Nanobody mutations at the surface of toxin HigB

The target is HigB, the toxin of a bacterial toxin-antitoxin pair. The site considered here spans helices and nearby loops, with both charged and nonpolar side chains.

Target sequence: MIRSFANKETERLFGGGKSHAVPPQLREKALAKLLSVDIATDVRELEAPPSNRLHKLGGKREGQWSISINKQYRVCFGFEGGDAYEVEIVDYH

Starting nanobody: DVQLVESGGGLVQAGGSLRLSCAASGFTFSSHDMYWGRQAPGKGREWVSDIDPSGDERYYASSVKGRFTISRDNAKNTLYLQMNNLKPEDTALYYCVKDVILPVLLLIWVWGQGTQVTVSS

The predicted pose of the binder on its target:
Amino acid sequence: MIRSFANKETERLFGGGKSHAVPPQLREKALAKLLSVDIATDVRELEAPPSNRLHKLGGKREGQWSISINKQYRVCFGFEGGDAYEVEIVDYH
Amino acid sequence: DVQLVESGGGLVQAGGSLRLSCAASGFTFSSHDMYWGRQAPGKGREWVSDIDPSGDERYYASSVKGRFTISRDNAKNTLYLQMNNLKPEDTALYYCVKDVILPVLLLIWVWGQGTQVTVSS
């Protein structure tokens, strides 16, 4: 389950509110990706579908994971004990 | 009424090839991500491949990468899976899937009856 968000815009989107985390045309897809993170009990479940491109992050996000929304936007999160932490949509343009 | 109808399955020797088709209706096919999944006897469902609306972004599970090719023809509302160098492990019911609908529902996969692929050794 998602236990925390790293920013309010991602939290608003997950809560069904108005959000600037992604452009309007991506809101449904972004919410679907957040829901997949919420229901996952093991991070390896997020290896599918293949377009998720699940991988660990390095640098300032060491210990975090990423799944793709599209070429530009990703969901970054910590994952431990079946729970997700510091969940955040990030623009990787 | 979304309908997805898979075809092209059959019995084939290991090393052989098959081409699966998925005829789609009841939605704007060209605006949706499309997916191939499979389920082998006694196993859970596995995502095989997916493709974006334009057909430019194609992704594959590691078990099929280099052997399978996903494609789409938006003018014909048809999704394809070209399967080459087939292995007995590829034996499964194959089905196409439309992307996730609505934020308030968990993933509802819309799929047809599927098409059986059986690879003999």
């Amino acid at each position: 389950m998602i236990r925390s968000f790293a920013n309010k815009e991602t939290e608003r989107l997950f809560g069904g509110g108005k959000s600037h985390a992604v452009p309007p045309q991506l809101r449904e897809k972004a919410l679907a990706k957040l829901l997949s993170v919420d229901i996952a009990t093991d991070v390896r479940e997020l290896e599918a579908p293949p377009s998720n491109r699940l991988h660990k992050l390095g640098g300032k996000r060491e210990g975090q994971w990423s799944i793709s929304i599209n070429k530009q936007y990703r969901v970054c999160f910590g994952f431990e004990g079946g729970d997700a932490y510091e969940v955040e949509i990030v623009d990787y343009h | 009424d979304v309908q997805l109808v898979e075809s092209g399955g059959g019995l084939v020797q290991a090393g052989g090839s098959l081409r699966l088709s998925c005829a789609a209706s009841g939605f704007t096919f060209s605006s949706h991500d499309m997916y191939w999944g499979r389920q082998a006897p006694g196993k859970g469902r596995e995502w095989v491949s997916d493709i974006d609306p334009s057909g430019d972004e194609r992704y594959y599970a590691s078990s099929v990468k280099g052997r399978f090719t996903i494609s789409r023809d938006n003018a014909k509302n048809t999704l394809y899976l070209q399967m080459n160098n087939l292995k007995p492990e590829d034996t499964a019911l194959y089905y196409c899937v439309k992307d996730v609908i609505l934020p308030v529902l968990l993933l509802i996969w819309v799929w047809g009856q599927g098409t059986q692929v059986t690879v003999s050794s």

All structures and binding outcomes here come from computer prediction, not measurement. Numbering is sequential along each chain, with no antibody scheme, and residues belong to the binder unless identified as the target's.

At the start, Asp33 in CDR1 forms a salt bridge with target Lys29. Tyr35 rests on target Pro49, and framework Trp47 on target Ala48 and Pro49. In CDR2, Asp50 hydrogen-bonds to target Ser51, Glu57 touches target Lys71, and Tyr59 covers target Pro50, Ser51 and Arg53. Each step mutates the parent sequence, the best design so far, and is compared with it.

Step 1. What does p.Tyr35His/p.Tyr59Arg do?

Prediction: It ranks far lower and is dropped. The nanobody can no longer be placed reliably. Both tyrosines lie against target prolines in the parent sequence, a pairing that suits aromatic rings, so either loss could matter.

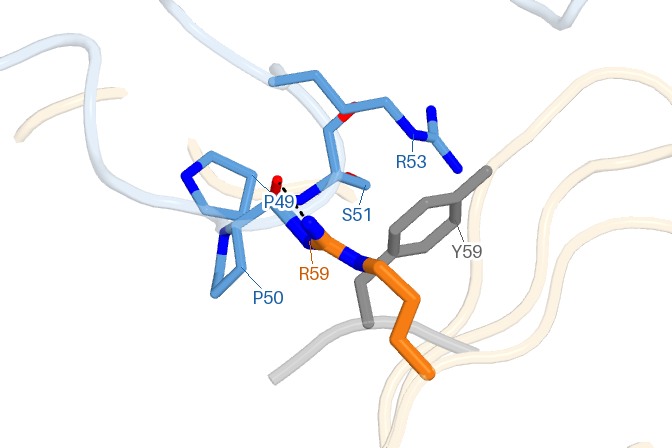
The p.Tyr59Arg site is shown with the old side chain gray, the new one orange, and target Pro49, Pro50, Ser51 and Arg53 blue. Each close-up shows one of several predicted models, with close polar atoms joined by dashes; only those that persist from model to model count as bonds in the text.

Step 2. How does p.His32Tyr/p.Val104Ser fare?

Prediction: It comes out far ahead and becomes the parent sequence. Tyr32 meets target Glu28, where histidine had no stable contact. The pose shifts, bringing Asp33 against target Lys29 and Ile101 of CDR3 against target Glu28 and Leu31. Neither valine nor serine at 104 steadily touches the target, and this step alone cannot divide the credit.

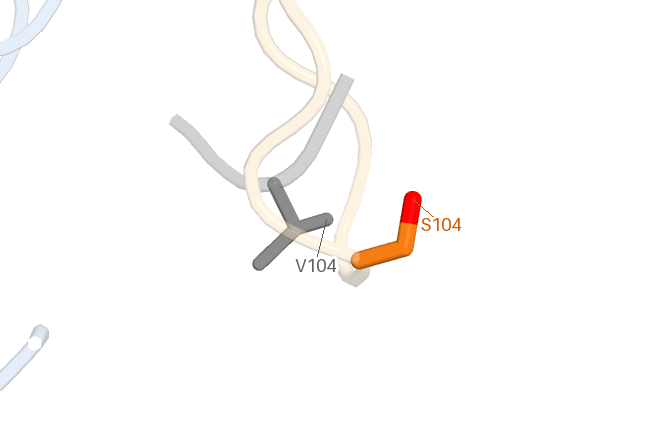
The p.Val104Ser site appears with no target residue near enough to draw.

Step 3. What follows from p.Ile101Tyr/p.Leu105Val?

Prediction: The effect is strongly negative, and neither is kept. Ile101 lies on target Glu28, Leu31 and Ala32; tyrosine trades target Leu31 for Lys29, on which Asp33 stops packing. Val105 touches target Leu31 and Leu35 more firmly than leucine did, so the bulky ring may be the trouble.

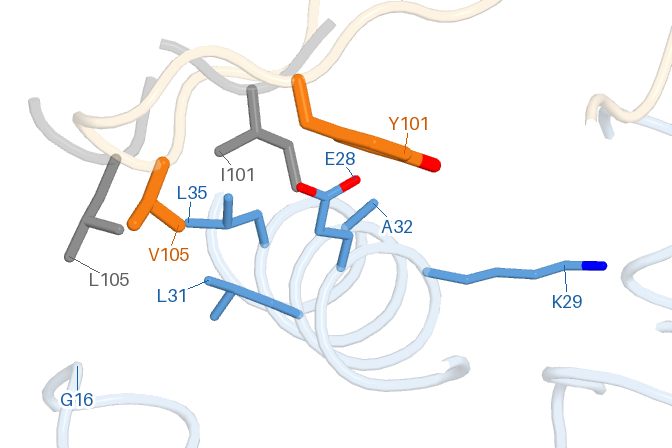
The mutations p.Ile101Tyr/p.Leu105Val appear with target Glu28, Lys29, Leu31, Ala32 and Leu35.

Step 4. Where does p.Tyr32Ala/p.Tyr35Asn rank?

Prediction: Far lower, so the parent sequence stays. The rings that met target Glu28 and Pro49 are both gone, and no dependable pose emerges. The smaller side chains probably cannot cover the same surface.

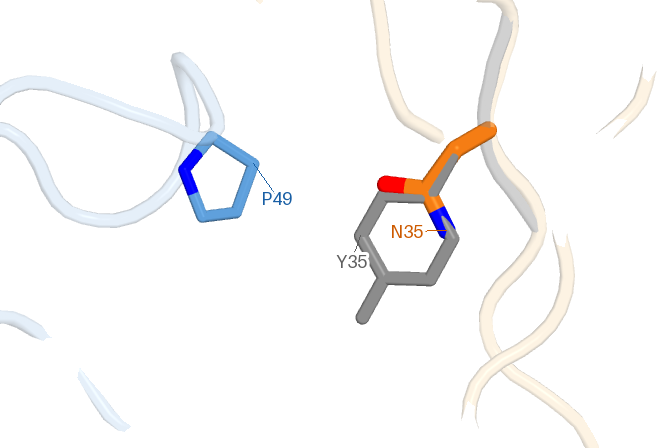
The p.Tyr35Asn site appears beside target Pro49, with the variant laid onto the earlier pose.

Step 5. What about p.Tyr35Asn/p.Leu107Trp?

Prediction: The pair falls far behind and is discarded. It replaces the ring on target Pro49 and the leucine on target Ala32 and Leu35. Tryptophan might crowd that helix, but the pose is too uncertain to tell.

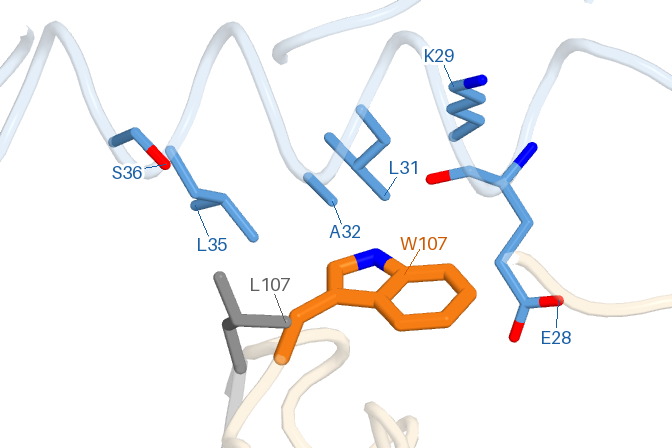
Laid onto the earlier pose, p.Leu107Trp appears with target residues including Ala32, Leu35 and Ser36.

Step 6. How does p.Ile101Gly/p.Leu105Pro compare?

Prediction: It ranks much lower and is dropped. Glycine gives up the packing on target Glu28, Leu31 and Ala32, proline loses the faint contacts of Leu105, and Asp33 no longer lies against target Lys29. Both new residues could also reshape the loop.

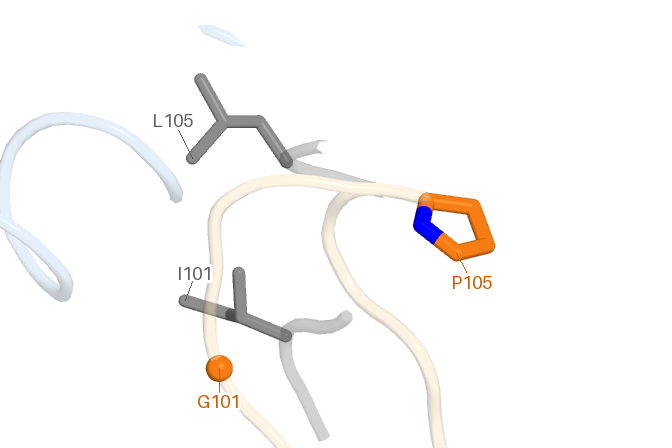
The mutations p.Ile101Gly/p.Leu105Pro appear with the old binder laid onto the new pose and no target residue in range.

Step 7. And p.Ile101Pro/p.Leu105Ile?

Prediction: The effect is strongly negative, leaving the parent sequence unchanged. Pro101 only grazes target Glu28, and Asp33 again loses its packing on target Lys29. Ile105 reaches target Leu31, but apparently cannot replace the broad contact of Ile101.

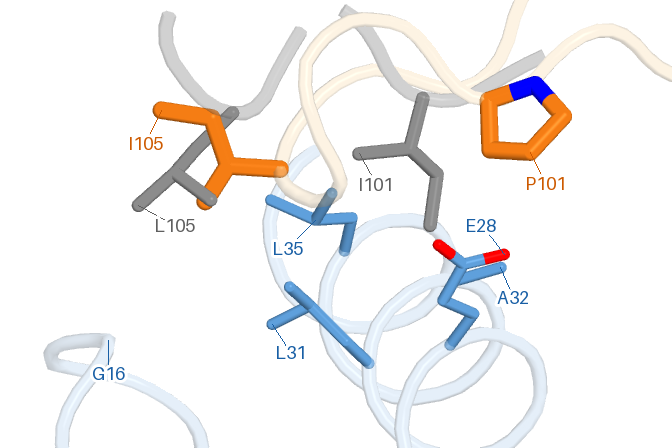
The mutations p.Ile101Pro/p.Leu105Ile appear with target Glu28, Leu31, Ala32 and Leu35.

Step 8. What happens with p.Asp50Leu/p.Leu105Asp?

Prediction: It comes out far behind and is set aside. No trustworthy pose remains. Leucine cannot make the hydrogen bonds of Asp50 to target Ser51, and Asp105 would put a charge near target Leu31 and Leu35; either could be costly.

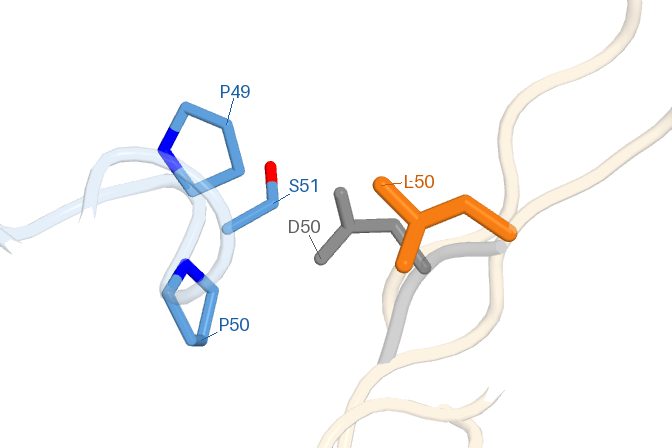
The p.Asp50Leu site appears with target Pro49, Pro50 and Ser51.

Step 9. How does p.Tyr35Phe/p.Asp50Asn fare?

Prediction: It ranks far lower and is dropped. The side chains that faced target Pro49 and Ser51 keep similar shapes, yet placement becomes unreliable. This suggests that the tyrosine hydroxyl, the aspartate carboxylate or both matter.

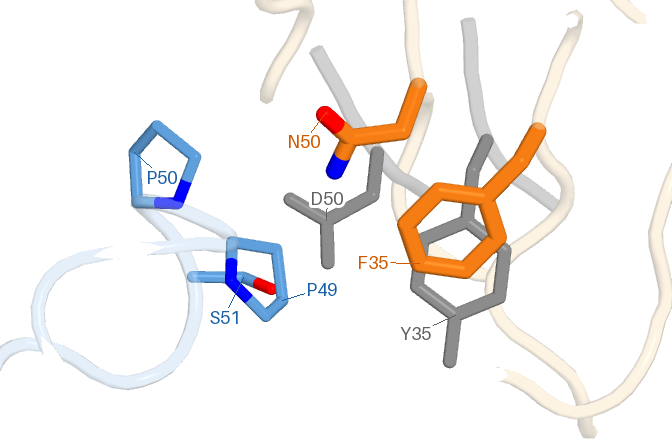
The mutations p.Tyr35Phe/p.Asp50Asn appear with target Pro49, Pro50 and Ser51.

Step 10. What does p.Leu107Ser do?

Prediction: Its effect is large and negative, so leucine stays. Leu107 sits against target Ala32 and Leu35, whereas serine makes no lasting contact. This lone mutation suggests that the patch needs a nonpolar side chain long enough to reach it.

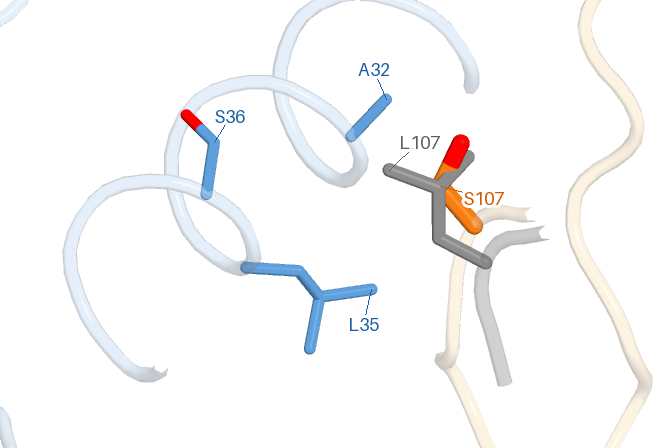
The p.Leu107Ser site appears with target Ala32, Leu35 and Ser36.

Step 11. Where does p.Tyr32His/p.Leu107Ile rank?

Prediction: Higher, making it the new parent sequence. The restored His32 hydrogen-bonds to target Glu28, which tyrosine only leaned on. Ile107 preserves the contacts with target Ala32 and Leu35, and Glu57 gains one with target Asn70. The hydrogen bond is a plausible cause, though not isolated here.

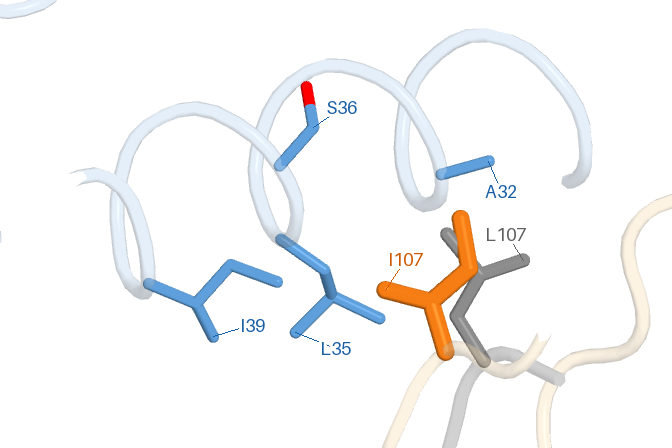
The p.Leu107Ile site appears with target Ala32, Leu35, Ser36 and Ile39.

Step 12. What follows from p.Asp50Met/p.Glu57Arg?

Prediction: The variant lands far behind and is discarded. Met50 touches target Ser51 without the hydrogen bonds. Glu57 had met target Asn70 and hydrogen-bonded to the backbone of target Lys71; arginine instead sits near target Arg53 and Arg74, where like charges probably repel. The pose shifts, with Tyr35 gaining target Pro50 and Ser51 but Trp47 leaving target Ala48 and Pro49.

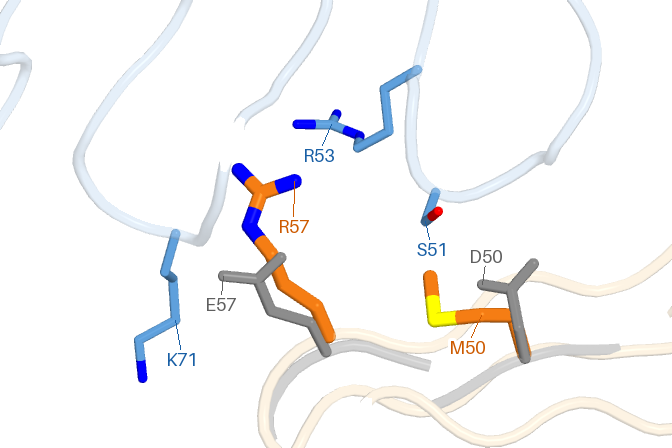
The mutations p.Asp50Met/p.Glu57Arg appear with target Ser51, Arg53 and Lys71, the old binder laid onto the new pose.

Step 13. What about p.Asp33Asn/p.Tyr59Ala?

Prediction: It ranks much lower and is not kept. Asparagine lacks the charge that paired with target Lys29, and alanine lacks the ring that covered target Pro50, Ser51 and Arg53. Either loss might explain why no clear pose forms.

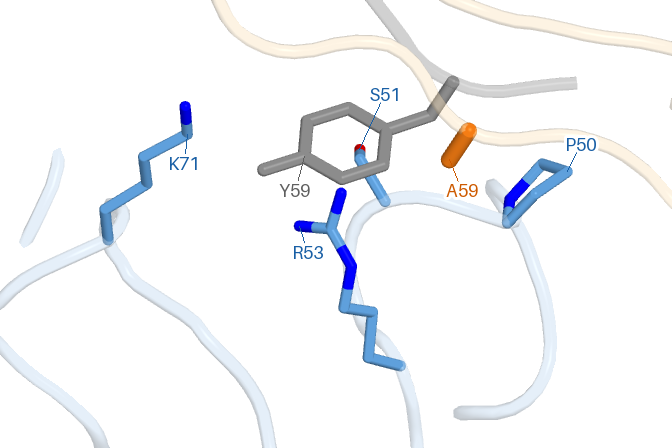
The p.Tyr59Ala site appears with target Pro50, Ser51, Arg53 and Lys71.

Step 14. How does p.Glu57Asp/p.Ile107Gly compare?

Prediction: The effect is strongly negative, and both are dropped. Asp57 gains a salt bridge with target Lys71, but Gly107 loses target Ala32 and Leu35, and Ile101 slips off target Leu31 and Leu35. The lost nonpolar packing probably outweighs the new charge pair.

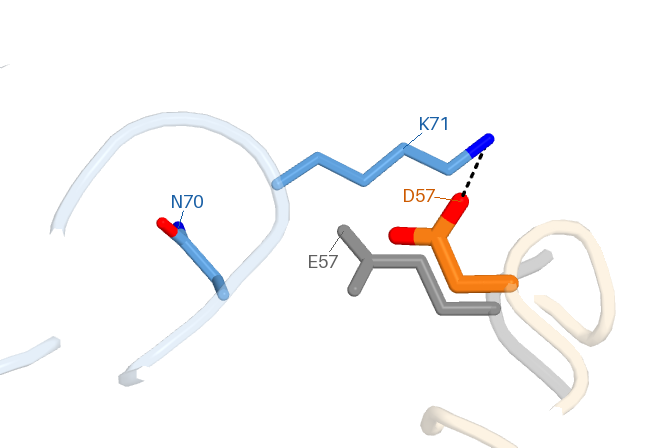
The p.Glu57Asp site appears with target Asn70 and Lys71.

Step 15. What happens with p.Ile107Leu?

Prediction: It comes out ahead and becomes the parent sequence. Isoleucine touched target Ala32 and Leu35, while the restored leucine touches target Leu35 and Ser36. Branching farther from the backbone may fit this helix better. The result also points to His32 as the source of the gain in step 11.

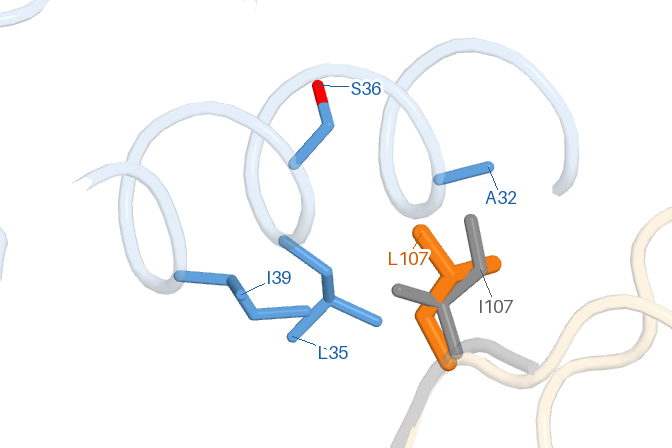
The p.Ile107Leu site appears with target Ala32, Leu35, Ser36 and Ile39.

Step 16. Where does p.Asp33Gly rank?

Prediction: Far lower, so aspartate stays. The salt bridge and packing with target Lys29 vanish, and a new contact between Leu105 and target Gly16 does not compensate. The charge pair appears to be an anchor, although glycine may also loosen CDR1.

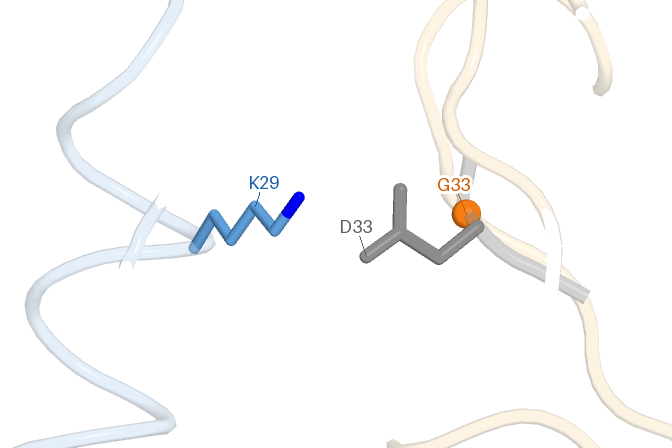
The p.Asp33Gly site appears with target Lys29.

Step 17. What does p.Asp99Asn/p.Leu105Arg do?

Prediction: The effect is about neutral, and the parent sequence is retained. Position 99 only brushes target Ala32 with either residue. Arg105 exchanges several faint contacts for a hydrogen bond to the backbone of target Phe14. Both positions seem peripheral.

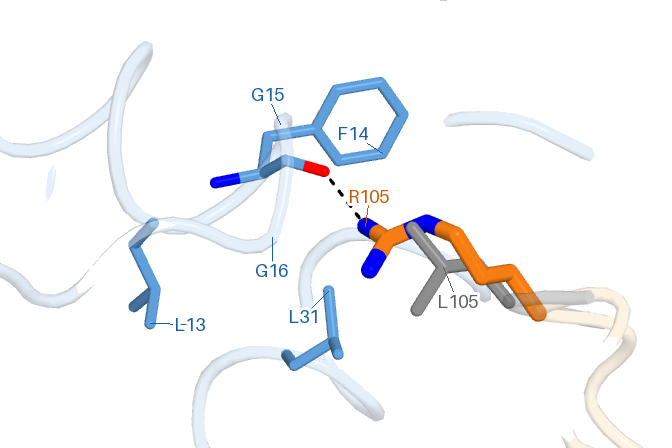
The p.Leu105Arg site appears with target Leu13, Phe14, Gly15, Gly16 and Leu31.

Step 18. How does p.Asp33Ser/p.Leu107Gln fare?

Prediction: It falls far behind and is dropped. Ser33 loses target Lys29, and Gln107 loses target Leu35 and Ser36. The His32 hydrogen bond and part of the Ile101 packing go too. Glutamine is long enough to reach the helix, so its polarity may add to the cost of the missing salt bridge.

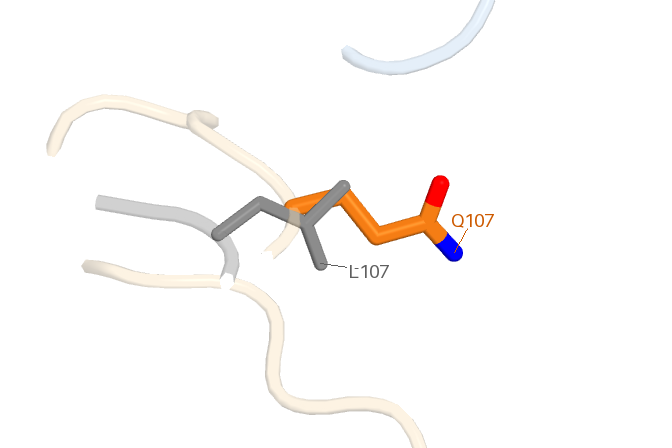
The p.Leu107Gln site appears with the old binder laid onto the new pose and no target residue in range.

Step 19. What follows from p.Ile101Val?

Prediction: It ranks about level, and isoleucine is retained. Valine gives up target Glu28 but keeps target Leu31, Ala32 and Leu35, while Leu105 gains target Gly16. The nonpolar contacts therefore seem to be what counts at 101.

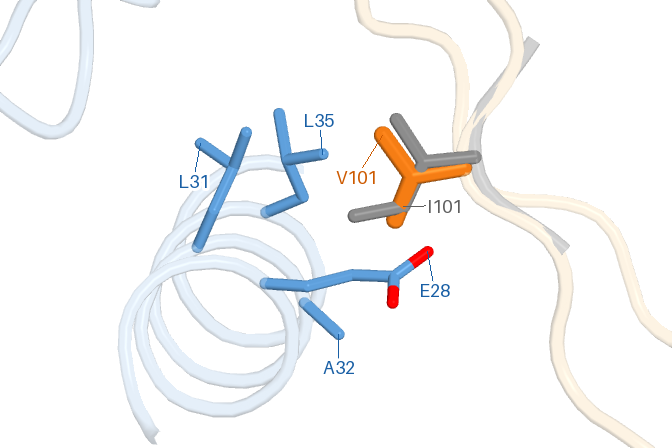
The p.Ile101Val site appears with target Glu28, Leu31, Ala32 and Leu35.

The best design overall comes from step 15: DVQLVESGGGLVQAGGSLRLSCAASGFTFSSHDMYWGRQAPGKGREWVSDIDPSGDERYYASSVKGRFTISRDNAKNTLYLQMNNLKPEDTALYYCVKDVILPSLLLIWVWGQGTQVTVSS

It ranks far higher than the start, with a confidently predicted interface. Because positions 32 and 107 revert, its only net mutation is p.Val104Ser. Ser104 has no stable target contact, so its own contacts do not explain the gain; it may help CDR3 settle against the helix.

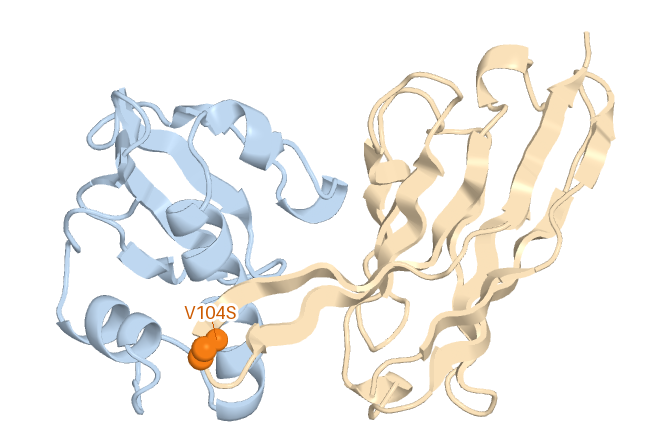
The final complex is shown with the target pale blue, the binder pale orange and the p.Val104Ser side chain as orange spheres.

For this target, the predictions favor medium-sized aliphatic side chains against the helix bearing target Leu31, Ala32 and Leu35: isoleucine or valine at 101 and leucine at 107, with serine at 104 between them. They also favor Asp33 opposite target Lys29, and histidine over tyrosine at 32 beside target Glu28.

Around target Pro49 to Arg53 and Lys71, they favor keeping the rings of Tyr35 and Tyr59, the hydrogen bonds of Asp50 and an acidic Glu57, although this evidence comes from paired mutations. Trp47 packs there too but is untested, while positions 99 and 105 appear to allow some variation. The predictions weigh against removing the charge at 33, small or polar residues at 107 and, less certainly, glycine, proline or tyrosine at 101 and positive charge near target Arg53.